Designing a minibinder against 40S ribosomal protein S5-B

How does a small protein grip a surface that is both greasy and charged? This site on 40S ribosomal protein S5-B, from Dikarya, offers helices rich in valine, isoleucine and leucine beside a loop bearing lysines. A binder must cover the nonpolar side chains without stranding charged groups away from water.

The target sequence: MFHGRNNGKKLMAVRIVQHAFEIIHLLTDLNPIQVLVDAVVNTGPREDSTRIGSAGTVRRQAVDVSPLRRVNQAIALITTGARESAFRNVKTIAECLADELVNAAKGSSNSYAIKKKDELERVAKSNR

The starting binder, 64 residues long: EEEISFKEFLEIIKEKIKEGEFSKEEKIIGLIGGAILALMFNEEENIEEAIELTFEEIIKIKKQ

Structure prediction before any mutation:
Amino acid sequence: MFHGRNNGKKLMAVRIVQHAFEIIHLLTDLNPIQVLVDAVVNTGPREDSTRIGSAGTVRRQAVDVSPLRRVNQAIALITTGARESAFRNVKTIAECLADELVNAAKGSSNSYAIKKKDELERVAKSNR
Amino acid sequence: EEEISFKEFLEIIKEKIKEGEFSKEEKIIGLIGGAILALMFNEEENIEEAIELTFEEIIKIKKQ
Repeated sequence: MFHGRNNGKKLMAVRIVQHAFEIIHLLTDLNPIQVLVDAVVNTGPREDSTRIGSAGTVRRQAVDVSPLRRVNQAIALITTGARESAFRNVKTIAECLADELVNAAKGSSNSYAIKKKDELERVAKSNR
Repeated sequence: EEEISFKEFLEIIKEKIKEGEFSKEEKIIGLIGGAILALMFNEEENIEEAIELTFEEIIKIKKQ
């Protein structure tokens, strides 16, 4: 018998995402998957700095980011933004996630993920 | 406290994909993005099964 929570059968985080999708549909009248796809495309950095060298001073070099890594980084940025907003706000995590996704899909600088993506690409561009 | 399984969530994503007009690549992005999003909030769960389920769905899309 396993201690603690049920493995792989019940996921509270899945309910959060489901609720966020419902909120997106209510706010925009759009397919929430379309909003998600647009947000990922807008927030996935095409270039990122990769640490090269080991002798103390590190010179970052721009490298192309693989398609899967772009999706993973985009989602990581989006979830970080949603959590930061929920921590400082009375809104639920699902509301914050929905707002972040909608803003990221629009390319709005109100999105944490858009701001961080632009910062990462600016740094990568300056290293070229 | 209404909870659904990751498998049930993937079915919801698949339904939303069918309702829209998505290229094959956009279907894969939506599926992977939704799956990773759910897993990012649920790091203490058994994510290996969830990854395998998602991979199976990606293979089906690529075979279309």

Every effect here comes from comparing computed models of the complex, so neither structures nor outcomes are measured. Each round mutates the current lead, initially the starting binder, and is judged against it.

We begin with Ile12Val + Lys16Phe + Phe22Asp, and honestly, the prediction is a big step backward. In the lead, Ile12 only grazes target Gln18, but Lys16 hydrogen-bonds to the backbone of target Asn31, and both Lys16 and Phe22 rest on target Ile33. The variant has no reliable pose. Losing a hydrogen bond and putting charge beside a nonpolar patch are both plausible causes.

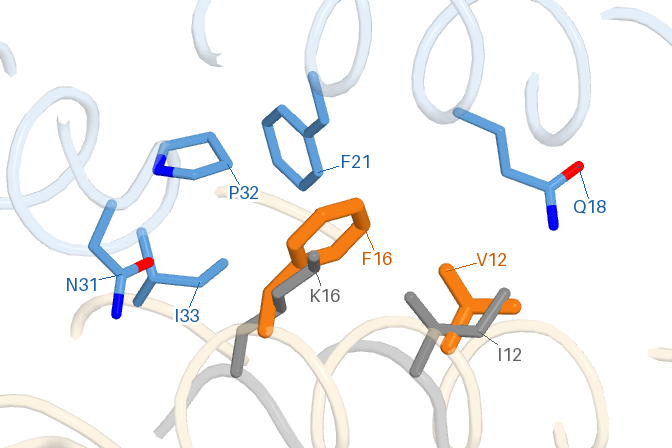
Lys16Phe and Ile12Val near target Gln18, Asn31, Pro32 and Ile33, with old side chains gray, new ones orange and target residues blue. Dashes in these pictures mark polar contacts in a single prediction; a bond that most other predictions lack is treated as absent in the text.

Next is Phe9Val, which I read as a loss for predicted binding. The ring, on the binder's first helix, covers target Val14, Val17 and Phe21. With valine, the complex cannot be modelled confidently. Valine is nonpolar too, so the likely problem is reach.

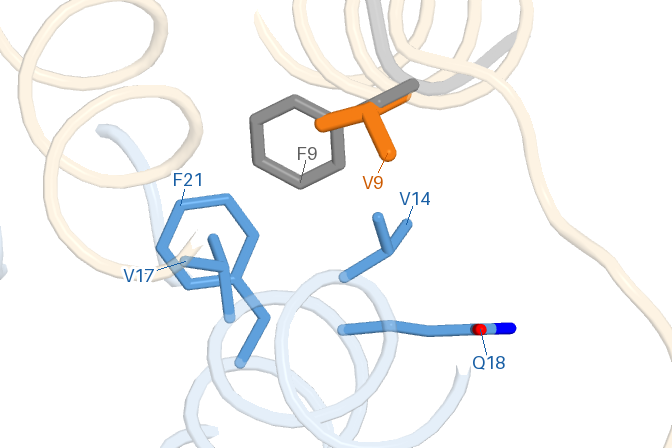
Phe9Val beside target Val14, Val17, Gln18 and Phe21.

The Phe22Ser + Phe41Asp + Glu45Thr variant shows sharply reduced predicted binding, with no dependable pose. Phe41, ending the second helix, normally sits among target Ala13, Thr79, Arg83, Ile93 and Leu97, mostly nonpolar company that should suit a carboxylate badly. Phe22 also loses its ring, while Glu45 had only brushed the target's loop. We cannot apportion the blame.

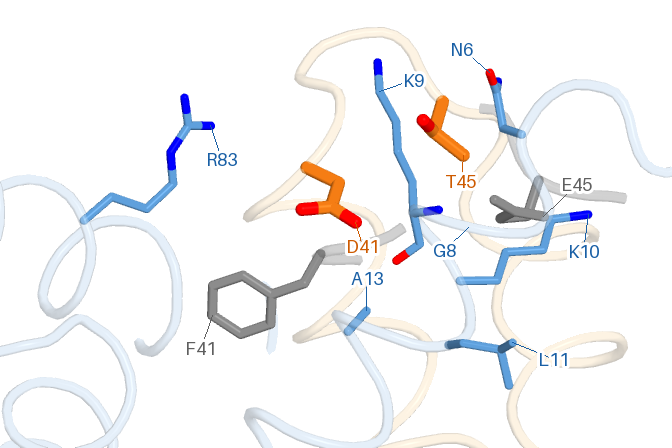
Phe41Asp and Glu45Thr with target Lys9, Lys10, Leu11, Ala13 and Arg83.

Now consider Ile29Val + Glu49Ser and its computed consequence for complex formation: a large loss. Ile29, on the second helix, lies against target Val37 and Val40, whereas Glu49, on the third, has no lasting target contact. Trimming Ile29 may loosen the packing, or Glu49 may support the binder's fold. No trustworthy pose emerges to tell us.

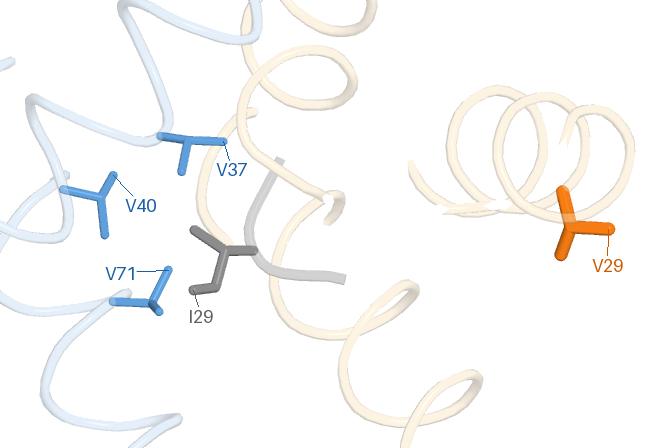
Ile29Val, overlaid on the earlier pose, near target Val37, Val40 and Val71.

The Ser5Tyr + Leu37Tyr variant probably binds far worse, by prediction, and finds no convincing pose. Ser5 lies at the edge of the interface, but Leu37 fits among target Val17, Ile75 and Leu97. A rigid ring with a hydroxyl may be too bulky and polar for that space, though the other tyrosine could contribute.

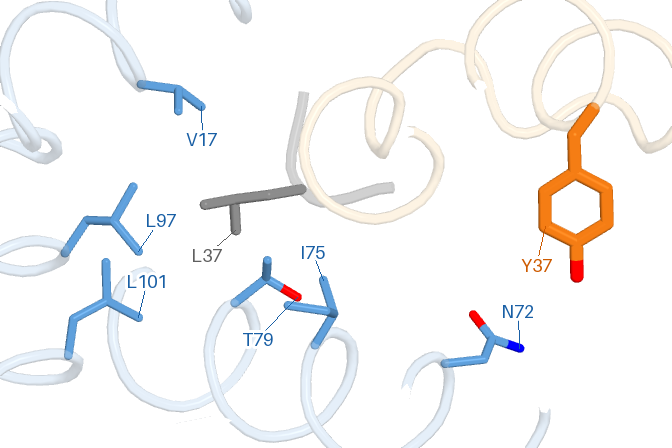
Leu37Tyr, overlaid on the earlier pose, among target Val17, Ile75, Thr79 and Leu97.

The Glu3Leu + Ala38Val mutant looks like an improvement in the model. Glu3, in the binder's opening loop, hardly met target Arg15, while leucine lies against both Arg15 and Lys10. Remember that these charged side chains have long nonpolar stems. Val38 extends alanine's contact with target Val14 to Ala13 and Val17, and binder Ile4 gains a backbone-to-backbone hydrogen bond with target Leu11. Either mutation may be responsible, and both pass into the current lead.

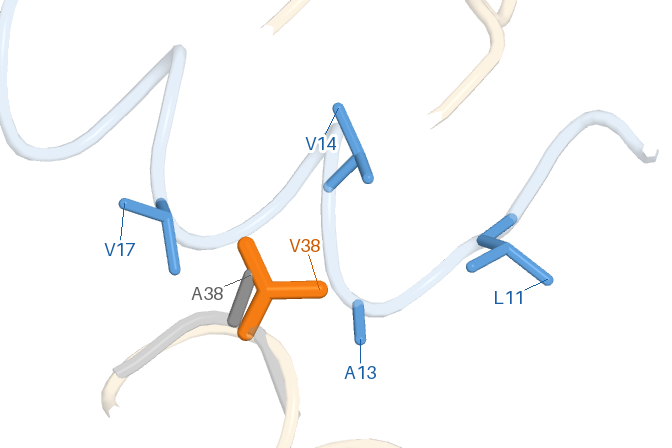
Ala38Val beside target Leu11, Ala13, Val14 and Val17.

The way I see it, Gly33Phe + Leu37Ala + Met40Ser is a heavy loss for predicted binding. No pose holds up. Gly33 sits close to target Leu36, Val71 and Ile75, where a ring may not fit. Meanwhile, alanine shortens the well-packed Leu37, and serine replaces a methionine that lay on target Ala76 and Thr79 and hydrogen-bonded through the backbone to Arg83. Crowding and cavities could both be at work.

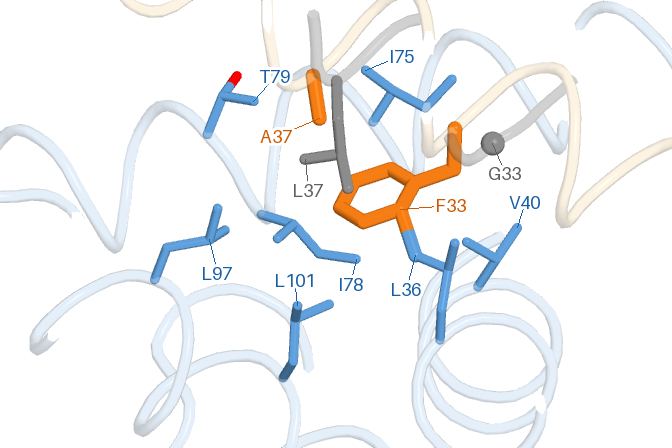
Leu37Ala and Gly33Phe near target Leu36, Val40, Ile75 and Leu97.

With Glu1Arg + Phe41Asn + Glu49Lys, modelled binding is greatly reduced and the pose is uncertain. Neither glutamate had much contact with the target, whereas Phe41 filled a pocket that now includes target Ile16. The small polar asparagine is the natural suspect, but added positive charge could also repel the target's lysines.

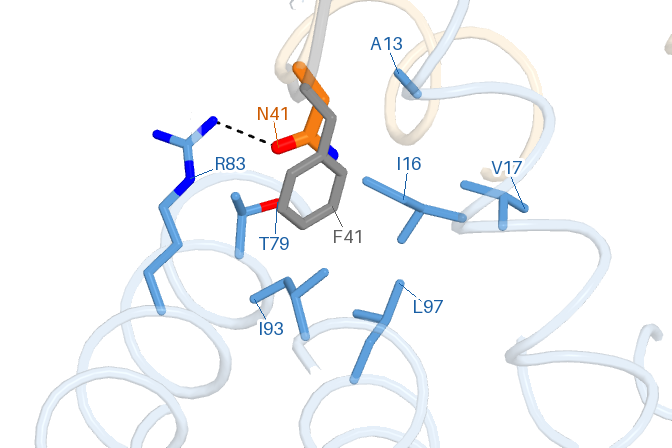
Phe41Asn among target Ala13, Ile16, Thr79, Arg83, Ile93 and Leu97.

Take Phe41Ala alone, and the computed consequence is a large loss. Alanine keeps the contact with target Ala13 but gives up Ile16, Thr79, Arg83, Ile93 and Leu97. Nearby, binder Leu37 slips off target Phe21 and Leu36. This single mutation shows how much depends on the ring, presumably because it fills the pocket.

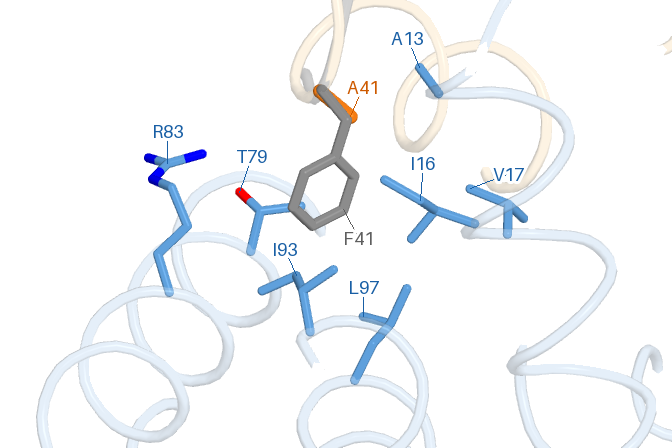
Phe41Ala with target Ala13, Ile16, Thr79, Arg83, Ile93 and Leu97.

Gly34Pro is predicted to bind about equally well. Where glycine in the second helix skimmed target Leu36, proline presses on both Leu36 and Phe21. However, binder Phe9 loses target Phe21, and Ile4 loses its backbone hydrogen bond. Gains and losses seem to cancel, and the current lead stays.

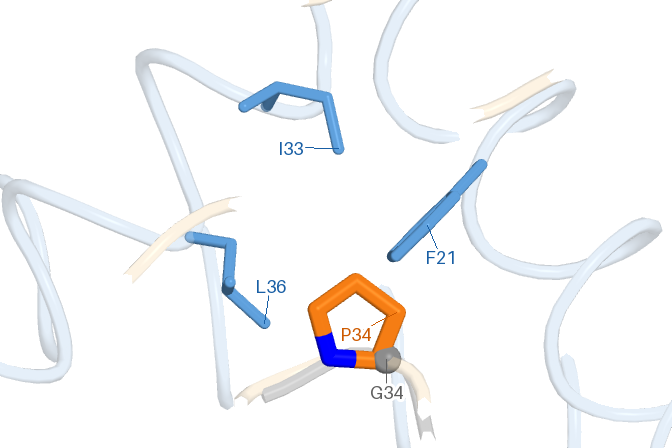
Gly34Pro beside target Phe21, Ile33 and Leu36.

Ser5Ala + Phe9Tyr + Leu37Met looks like a step backward in the prediction. Ala5 stays peripheral, Tyr9 keeps the ring's contacts and adds target Gln18, and Met37 trades target Phe21 for Leu101. In the opening loop, Leu3 leaves target Lys10 and Arg15, and Ile4 loses its hydrogen bond. That loosening may outweigh the new contacts.

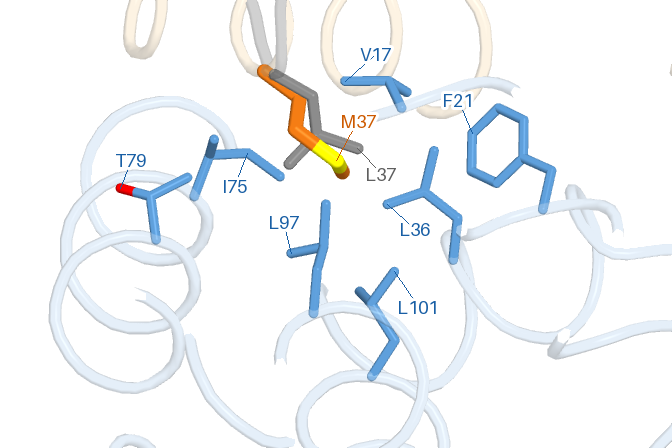
Leu37Met among target Val17, Phe21, Leu36, Ile75, Leu97 and Leu101.

I read Ser5Met + Glu19Ala as a major loss for predicted binding. Methionine settles on target Leu11, which serine did not, while position 19 only brushes target Asn31 before and after. Again Leu3's packing and Ile4's hydrogen bond go. Methionine may displace the loop, but the contacts do not explain so large a drop.

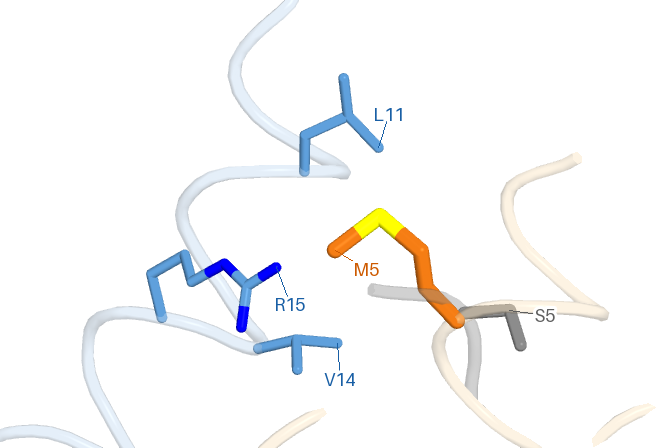
Ser5Met near target Leu11, Val14 and Arg15, with the old binder overlaid on the new pose.

The Ile32Leu + Ile36Tyr + Ala50Ile variant shows improved predicted binding. On the second helix, Leu32 keeps target Leu68 and Val71, while Tyr36 adds Val71 to isoleucine's partners, Asn72 and Ile75. Ile50 just reaches target Leu11, where alanine had no steady contact. Tyrosine plausibly suits this partly polar surface, but its share is unknown. All three join the current lead.

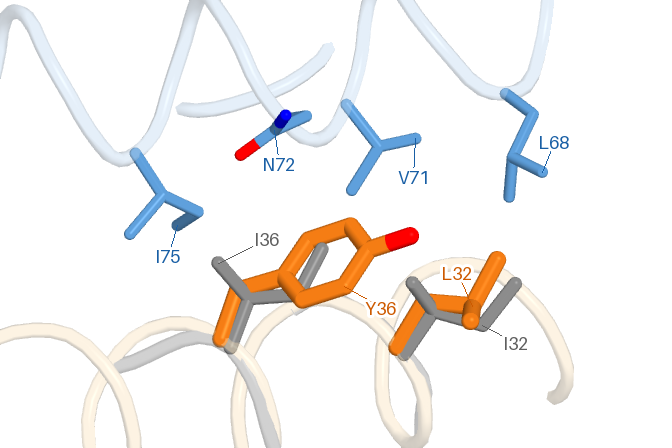
Ile36Tyr and Ile32Leu against target Leu68, Val71, Asn72 and Ile75.

For Ile4Tyr + Phe9Arg, the computed consequence is a severe loss, with no credible pose. Both original side chains covered target Val14, and Ile4 also bonded to the backbone of target Leu11. Arginine brings charge to a largely nonpolar patch, and tyrosine may unsettle the loop.

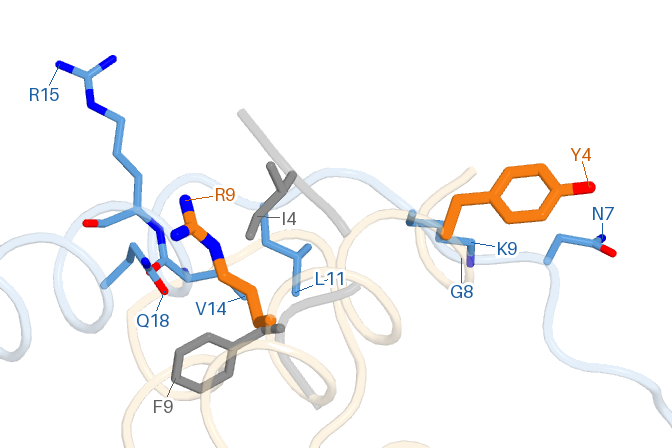
Phe9Arg and Ile4Tyr, overlaid on the earlier pose, near target Leu11, Val14, Arg15 and Gln18.

The Ile12Leu + Phe41Leu + Leu53Tyr variant probably binds worse, according to the model. Position 12 still only grazes target Gln18, and position 53 stays off the interface. Leu41 retains just target Ile16 from the ring's pocket. As with alanine, nonpolar character without the ring's size and shape appears insufficient.

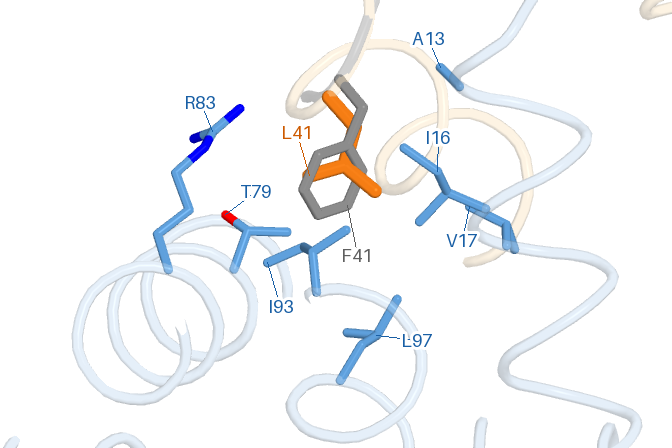
Phe41Leu among target Ala13, Ile16, Thr79, Arg83, Ile93 and Leu97.

Asn46Val, honestly, looks like a predicted improvement. In the loop after the second helix, asparagine made only glancing contact with target Lys9 and Leu11. Valine nestles against both, probably because a compact nonpolar group suits the leucine and the lysine's stem. This mutation earns the credit alone and is kept.

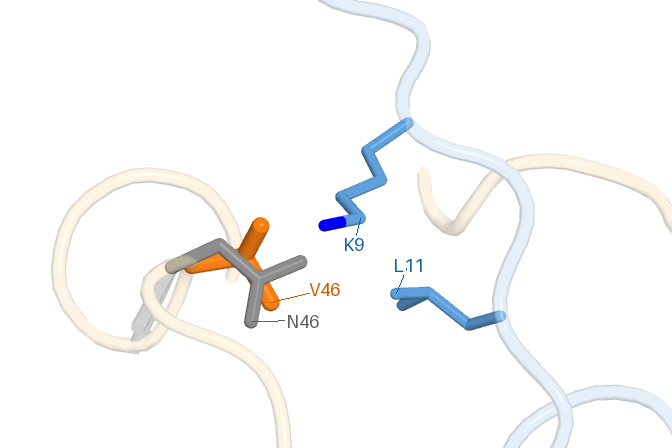
Asn46Val beside target Lys9 and Leu11.

The best design overall carries Glu3Leu + Ile32Leu + Ile36Tyr + Ala38Val + Asn46Val + Ala50Ile. Its interface is confidently modelled, and it is predicted to bind far better than the starting binder.

The final sequence: EELISFKEFLEIIKEKIKEGEFSKEEKIIGLLGGAYLVLMFNEEEVIEEIIELTFEEIIKIKKQ

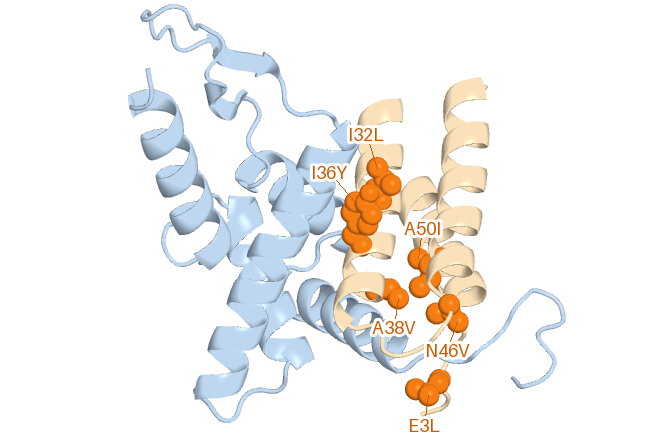
The final complex, with the target pale blue, the binder pale orange and side chains that differ from the start as orange spheres.

What does this target want? The predictions favor a broad nonpolar face with phenylalanine at binder position 41, filling the pocket by target Ile93 and Leu97, and an aromatic ring at 9, covering target Val14, Val17 and Phe21. They also favor valine at 46, against target Lys9 and Leu11. With less certainty, since these changed in groups, they favor aliphatic side chains at binder positions 3, 4, 29, 32, 37 and 38, tyrosine at 36, and keeping Lys16, Phe22 and Met40.

Charge has a place at the rim, where binder Glu8 and Glu44 form modelled salt bridges with target Lys10 and Lys9, respectively. The predictions argue against shrinking either anchoring ring and, more tentatively, against polar groups in the nonpolar pockets or extra bulk at binder positions 5 and 33.